Student: How does a binder cover greasy side chains that sit among glutamines and charged groups, without stranding those polar neighbours? The site is on UPF0102 protein HQ494_13995 from Alphaproteobacteria, and the starting design is a 73-residue minibinder.

Target: MAPTAKPAKQKAWRLGHVAELFATWRLRLKGYRIITRRFRSRVGEIDIIARRGDVLVFIEVKARRDAATAAHAISARQKRRITRTAQVFVQAHPSLALMDQRFDAILVSPRRWPVHLVDAWRPGL

Starting binder: MPLRERRAKRAFRAIYKKAYKIYKKKGSKKAYKYFLRQFIKAMKELKKRGFSKKVYERFFRRFEFNLEIFLLP

Folding the sequences together gives this model.
Amino acid sequence: MAPTAKPAKQKAWRLGHVAELFATWRLRLKGYRIITRRFRSRVGEIDIIARRGDVLVFIEVKARRDAATAAHAISARQKRRITRTAQVFVQAHPSLALMDQRFDAILVSPRRWPVHLVDAWRPGL
Amino acid sequence: MPLRERRAKRAFRAIYKKAYKIYKKKGSKKAYKYFLRQFIKAMKELKKRGFSKKVYERFFRRFEFNLEIFLLP
């Protein structure tokens, strides 16, 4: 059984905040407009909300050891929480309901460039 | 975006705006019923008018996502 928690995990969490800022910058270079960061509601939080063209994008930033492992890091429960939080956001910004919604992940590692997984999951069938 | 799809998107906007007005004035249950009725009607119309499967699925997901907004407290 591998250990579940270490001081390195807390350090990666703090570096995740810095990487979140760099992710924001890189998104802007890709033509995204950042609408808000760290949007909070009673049902959850979304790290980055951005738009590009007719697509409204809800982005989760995950710390990881490598890209393959981190792709499994977003649980079904977390996906549901992010989806509910996105719905709260759109309720508060009804003009944005016209846009197509997309859920992305950005995988952050200290040793590698962040990986942007476009359309990482699709909520509720 | 083709003109037909743009017109369909404007129709969605009108449906959503009216549903939101109902939500604010009459509550979530009435807004949900209105939006669901319009969702069903719109999907039938898109199919009848021969929109591609891709466009149909895009509008289905858009309606589905927004339907649950009216169930929020």

Tutor: It has to pair nonpolar packing with well-placed hydrogen bonds and charges. All structures and binding effects here are predicted from modelled interfaces, not measured. Each design edits the reference, meaning the best binder so far.

Student: Should I prioritize tyrosine 23 to asparagine in the binder's first helix, with glutamate 68 to leucine in its third?

Tutor: No, predicted binding falls. Neither this design nor the start settles into a reliable pose, so contacts cannot explain why.

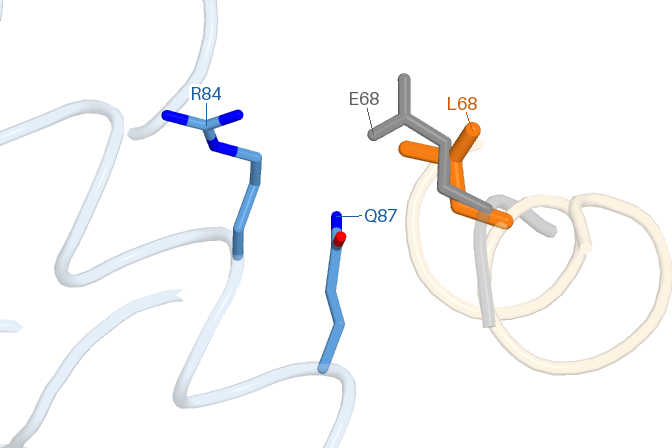
Glutamate 68 to leucine near target Arg84 and Gln87, with old side chains gray, new ones orange and target residues blue. These views use one predicted model apiece and draw its polar contacts as dashes; only those that persist from model to model count as bonds in the text.

Student: Is the binder worse after arginine 62 to proline and asparagine 66 to histidine?

Tutor: Yes, it is predicted to bind worse. Its placement remains uncertain, though proline may disrupt the third helix.

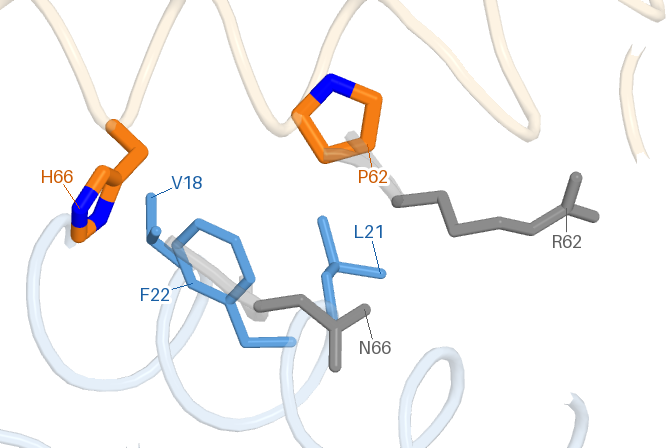
Arginine 62 to proline and asparagine 66 to histidine near target Val18, Leu21 and Phe22, with the old binder overlaid on the new pose.

Student: How does glutamate 68 to tyrosine, with leucine 72 to serine in the final loop, compare?

Tutor: Predicted binding is worse than the reference's, with no trustworthy contacts to interpret.

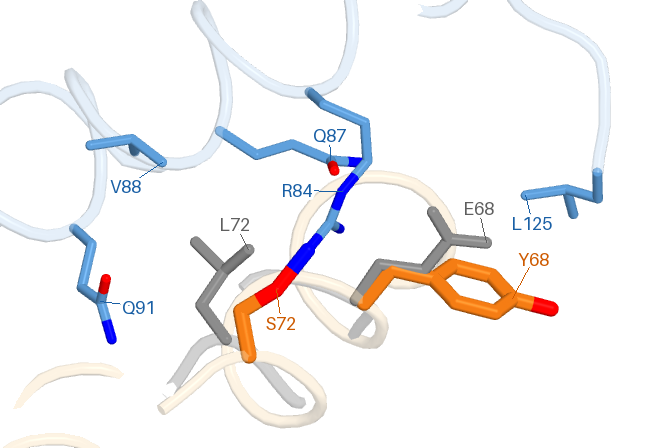
Glutamate 68 to tyrosine and leucine 72 to serine near target Arg84, Gln87 and Val88.

Student: Should we expect improvement from phenylalanine 65 to tyrosine and asparagine 66 to lysine?

Tutor: No, expect a decline. These edits add a hydroxyl and a positive charge, but the pose stays unresolved.

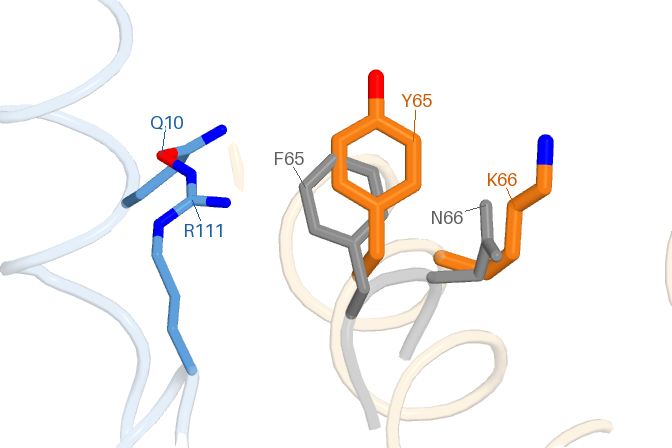
Phenylalanine 65 to tyrosine and asparagine 66 to lysine near target Gln10 and Arg111, with the old binder overlaid on the new pose.

Student: Would arginine 62 to isoleucine with phenylalanine 65 to methionine be worth keeping?

Tutor: No, computed binding declines. A charge and an aromatic ring go together, and no dependable interface shows which matters.

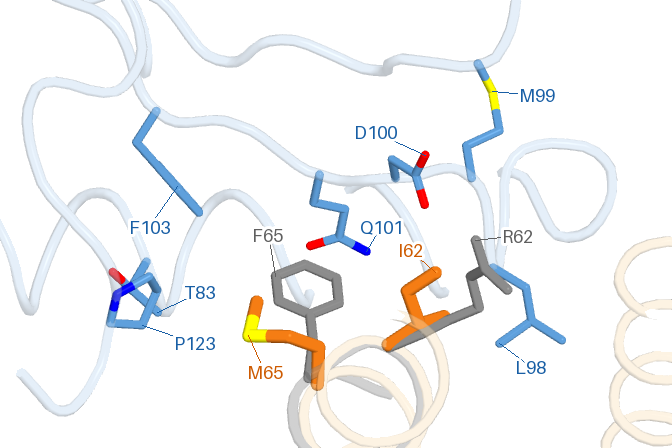
Arginine 62 to isoleucine and phenylalanine 65 to methionine near target Leu98, Asp100 and Phe103.

Student: Does arginine 58 to alanine with arginine 62 to isoleucine retain less affinity?

Tutor: Yes, less is predicted. The third helix loses two positive charges and still has no clear placement. The start remains the reference.

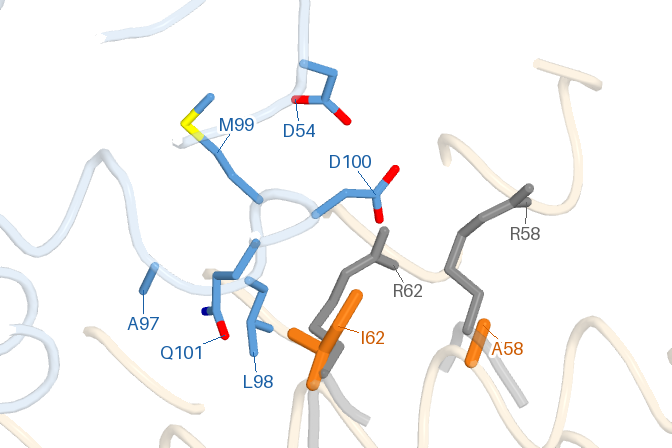
Arginine 58 to alanine and arginine 62 to isoleucine near target Leu98 and Asp100.

Student: Should I prioritize arginine 58 to lysine with glutamate 68 to glycine?

Tutor: Yes, predicted binding rises, and this becomes the reference. A credible pose appears, with Lys58 forming a salt bridge to target Asp100 and Gly68 just brushing target Gln87. Removing a side chain may let the helix approach, although neither edit is isolated.

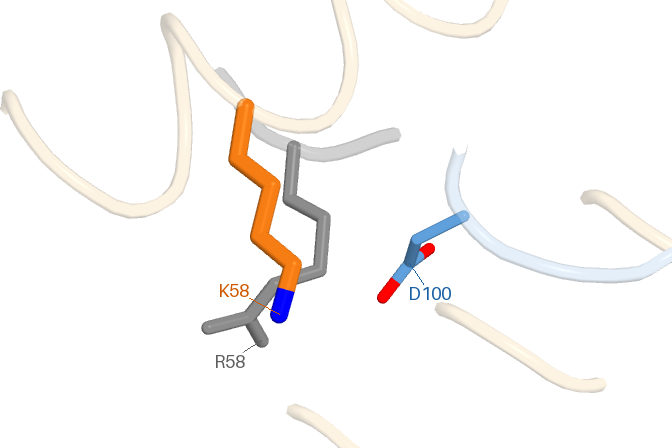
Arginine 58 to lysine beside target Asp100.

Student: Is the binder worse after lysine 9 to asparagine and arginine 62 to aspartate?

Tutor: Yes, far worse in the prediction, and the pose becomes uncertain. Lys9 pairs with target Asp54 and Asp100 in the reference, and Arg62 with Asp100. Both positive charges go, and the new aspartate probably repels Asp100.

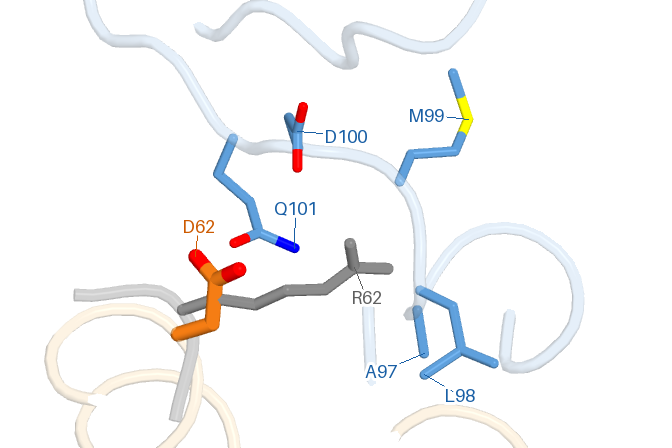
Arginine 62 to aspartate near target Leu98 and Asp100.

Student: How does lysine 9 to histidine with tyrosine 16 to phenylalanine compare?

Tutor: It is predicted to bind far better and becomes the reference. His9 makes no consistent contact, so those lysine salt bridges look dispensable. Tyr16 lies against target Ala97, whereas Phe16 also reaches Pro94, plausibly suiting this nonpolar patch without the hydroxyl.

Elsewhere, binder Phe12, Lys58 and Phe65 gain packing against target Leu98, Asp100 and Phe58, respectively. Binder Arg13 loses its bonds to target Asp54 and the Leu98 backbone, and binder Lys17 leaves Leu98. The gain may reflect this wider resettling.

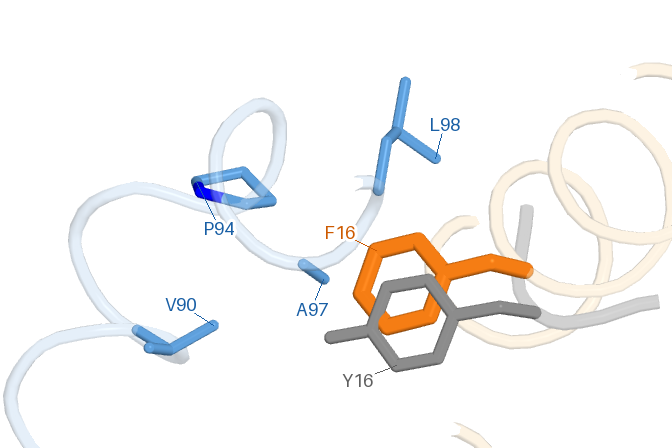
Tyrosine 16 to phenylalanine near target Pro94, Ala97 and Leu98.

Student: Should we expect improvement from methionine 1 to glutamate and leucine 72 to serine?

Tutor: No, expect a decline. Met1 only grazes target Asp54, while Leu72 rests against target Gln87, Val88 and Gln91. Neither replacement keeps a lasting contact, and the leucine's packing seems the greater loss.

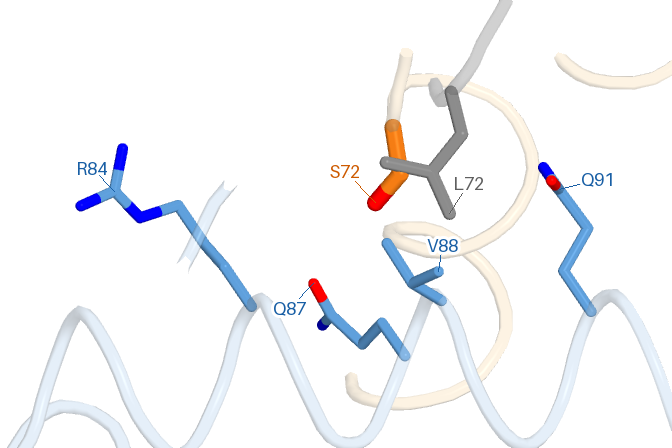
Leucine 72 to serine near target Gln87, Val88 and Gln91.

Student: Would arginine 62 to threonine with phenylalanine 65 to asparagine be worth keeping?

Tutor: No, modelled binding drops sharply and no reliable pose remains. Arg62 bridges to target Asp100, lies along Leu98 and hydrogen-bonds to its backbone. Phe65 nestles among target Phe58, Ala86, Gln87, Val90, Gln101 and Phe103. Short polar side chains probably replace neither the reach nor the nonpolar bulk.

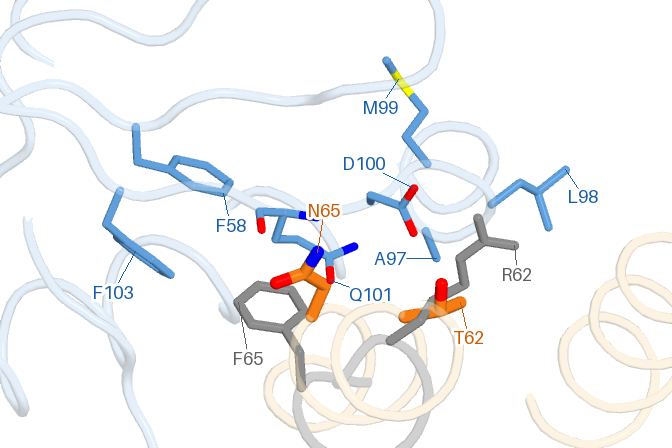
Arginine 62 to threonine and phenylalanine 65 to asparagine near target Phe58, Asp100 and Phe103, overlaid on the earlier pose.

Student: Does methionine 1 to tryptophan with arginine 13 to glutamine retain less affinity?

Tutor: Yes, much less is predicted. Trp1 loses a faint contact with target Asp54, Gln13 rests on target Leu98 as the arginine does, and binder Lys58 even gains a salt bridge to Asp100. The contacts don't explain this drop.

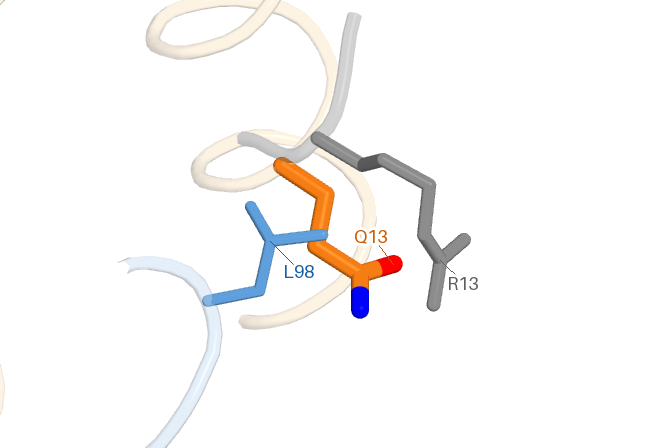
Arginine 13 to glutamine beside target Leu98.

Student: Should I prioritize tyrosine 23 to phenylalanine with arginine 62 to glutamine?

Tutor: No, predicted binding falls steeply. Phe23 touches target Gln91 but cannot make the tyrosine's hydrogen bond. Gln62 bonds to target Gln101, giving up the arginine's hold on Leu98 and Asp100. Binder Lys58, Phe65 and Asn66 also lose packing, so one new hydrogen bond seems poor compensation.

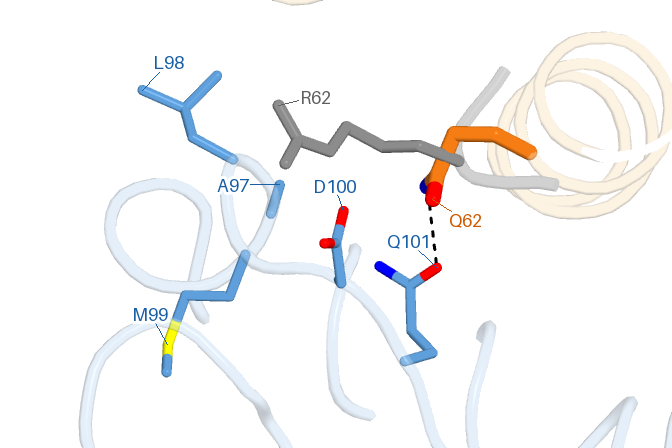
Arginine 62 to glutamine near target Leu98, Asp100 and Gln101.

Student: Is the binder worse after arginine 62 to tyrosine and isoleucine 69 to phenylalanine?

Tutor: Yes, predicted binding is far worse, with no dependable pose. Tyrosine cannot form the salt bridge to target Asp100. Ile69 fits against target Gln87, Val90 and Gln91, where a ring may be too bulky.

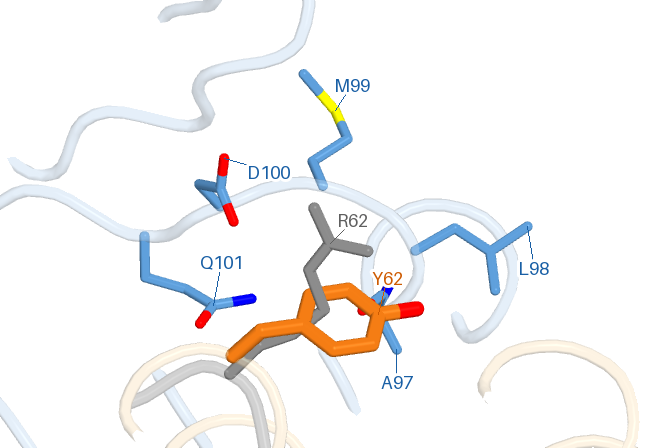
Arginine 62 to tyrosine near target Leu98 and Asp100, overlaid on the earlier pose.

Student: How does tyrosine 20 to phenylalanine with glycine 68 to serine compare?

Tutor: It is predicted to bind far worse, and its placement becomes doubtful. Tyr20 leans on target Pro94 and hydrogen-bonds to the Gln91 backbone, which takes its hydroxyl. Serine might also crowd target Gln87, which Gly68 just skims. Either could be responsible.

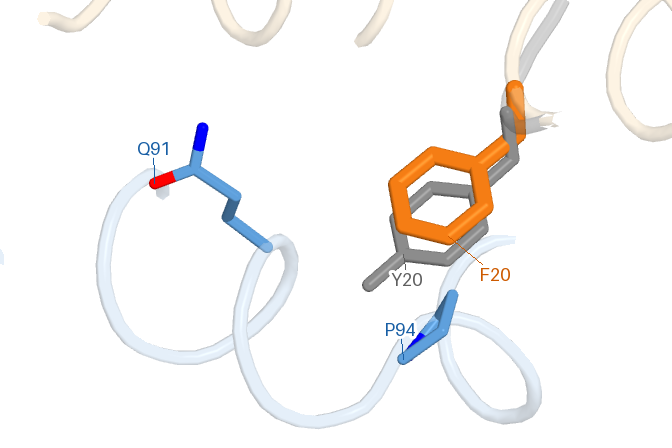
Tyrosine 20 to phenylalanine near target Gln91 and Pro94.

Student: Should we expect improvement from lysine 58 to arginine and leucine 72 to valine?

Tutor: Yes, a large improvement is expected, making this the reference. The restored Arg58 adds a salt bridge to the lysine's packing on target Asp100. Val72 keeps the leucine's contacts with target Gln87 and Val88, adds Arg84, and swaps packing on Gln91 for a backbone hydrogen bond. Binder Pro73 now meets target Val43, so the shorter valine may seat the loop better. Arginine's return also suggests that the earlier gain owes more to Gly68 than to lysine.

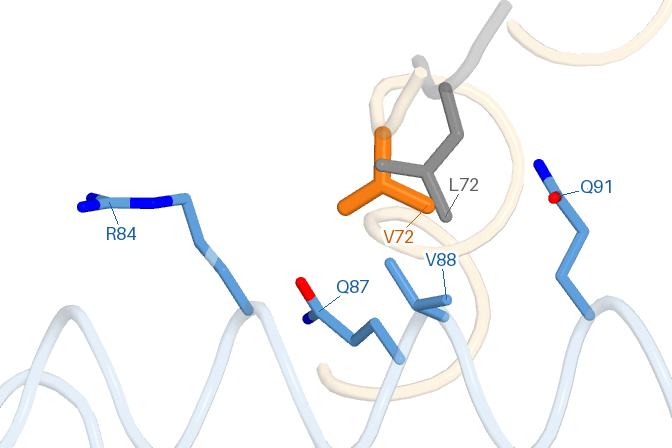
Leucine 72 to valine near target Arg84, Gln87, Val88 and Gln91.

Student: Would arginine 58 to histidine with proline 73 to phenylalanine be worth keeping?

Tutor: No, computed binding declines greatly. Shorter and mostly neutral, His58 loses the salt bridge and scarcely reaches target Asp100. Phe73 trades proline's packing on target Val43 for glancing contacts with Val43 and Arg84. Binder Phe12 and Arg62 stop packing on target Leu98, and Phe65 exchanges target Phe58 for Thr83, suggesting a shifted interface.

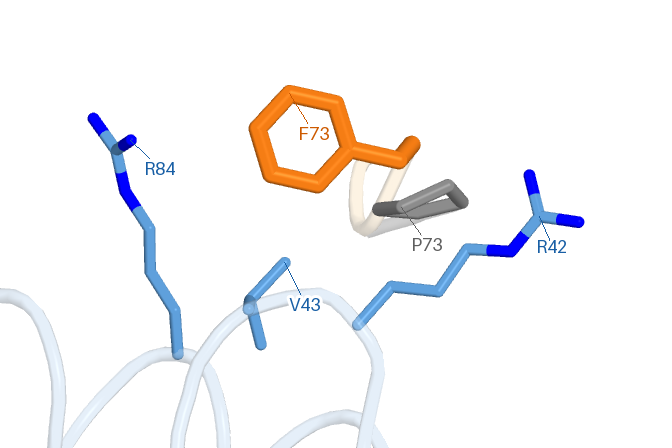
Proline 73 to phenylalanine near target Arg42, Val43 and Arg84.

Student: Does tyrosine 23 to tryptophan with phenylalanine 65 to valine retain less affinity?

Tutor: Yes, far less is predicted, and the pose is unreliable. Tryptophan lacks the hydroxyl that bonds to target Gln91, and valine probably underfills the pocket beside target Phe58 and Phe103.

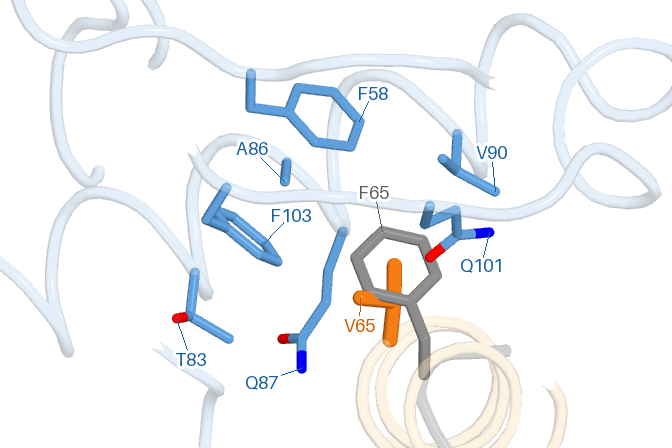
Phenylalanine 65 to valine near target Phe58, Val90 and Phe103.

Student: Which design is best overall?

Tutor: The one carrying lysine 9 to histidine, tyrosine 16 to phenylalanine, glutamate 68 to glycine and leucine 72 to valine, with Arg58 restored. It is predicted to bind far better than the start, through a confidently modelled interface.

Final binder: MPLRERRAHRAFRAIFKKAYKIYKKKGSKKAYKYFLRQFIKAMKELKKRGFSKKVYERFFRRFEFNLGIFLVP

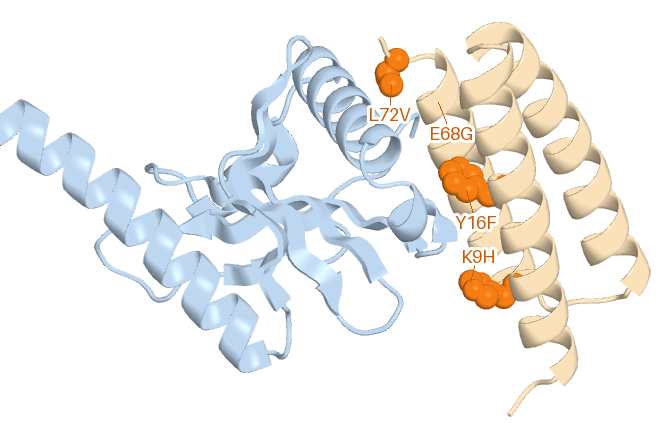
The final complex, with the target pale blue, the binder pale orange and side chains that differ from the start as orange spheres.

Student: What does this target want from a binder?

Tutor: The predictions favor long, positive side chains at binder positions 58 and 62, preferably arginines, facing target Asp100. They favor Phe65 in the pocket by target Phe58 and Phe103, Ile69 against Val90, and Phe12 and Phe16 over the patch formed by Pro94, Ala97 and Leu98. Binder Tyr20 and Tyr23 supply hydrogen bonds to target Gln91, and Asn66 supplies one to the Ala97 backbone. At the binder's end, they favor tiny Gly68, compact nonpolar Val72 and Pro73.

Since the edits come in pairs, each preference is an inference. Still, the predictions argue against replacing Arg62 or Phe65, stripping the hydroxyl from Tyr20 or Tyr23, adding bulk at 68, 69 or 73, or putting serine at 72.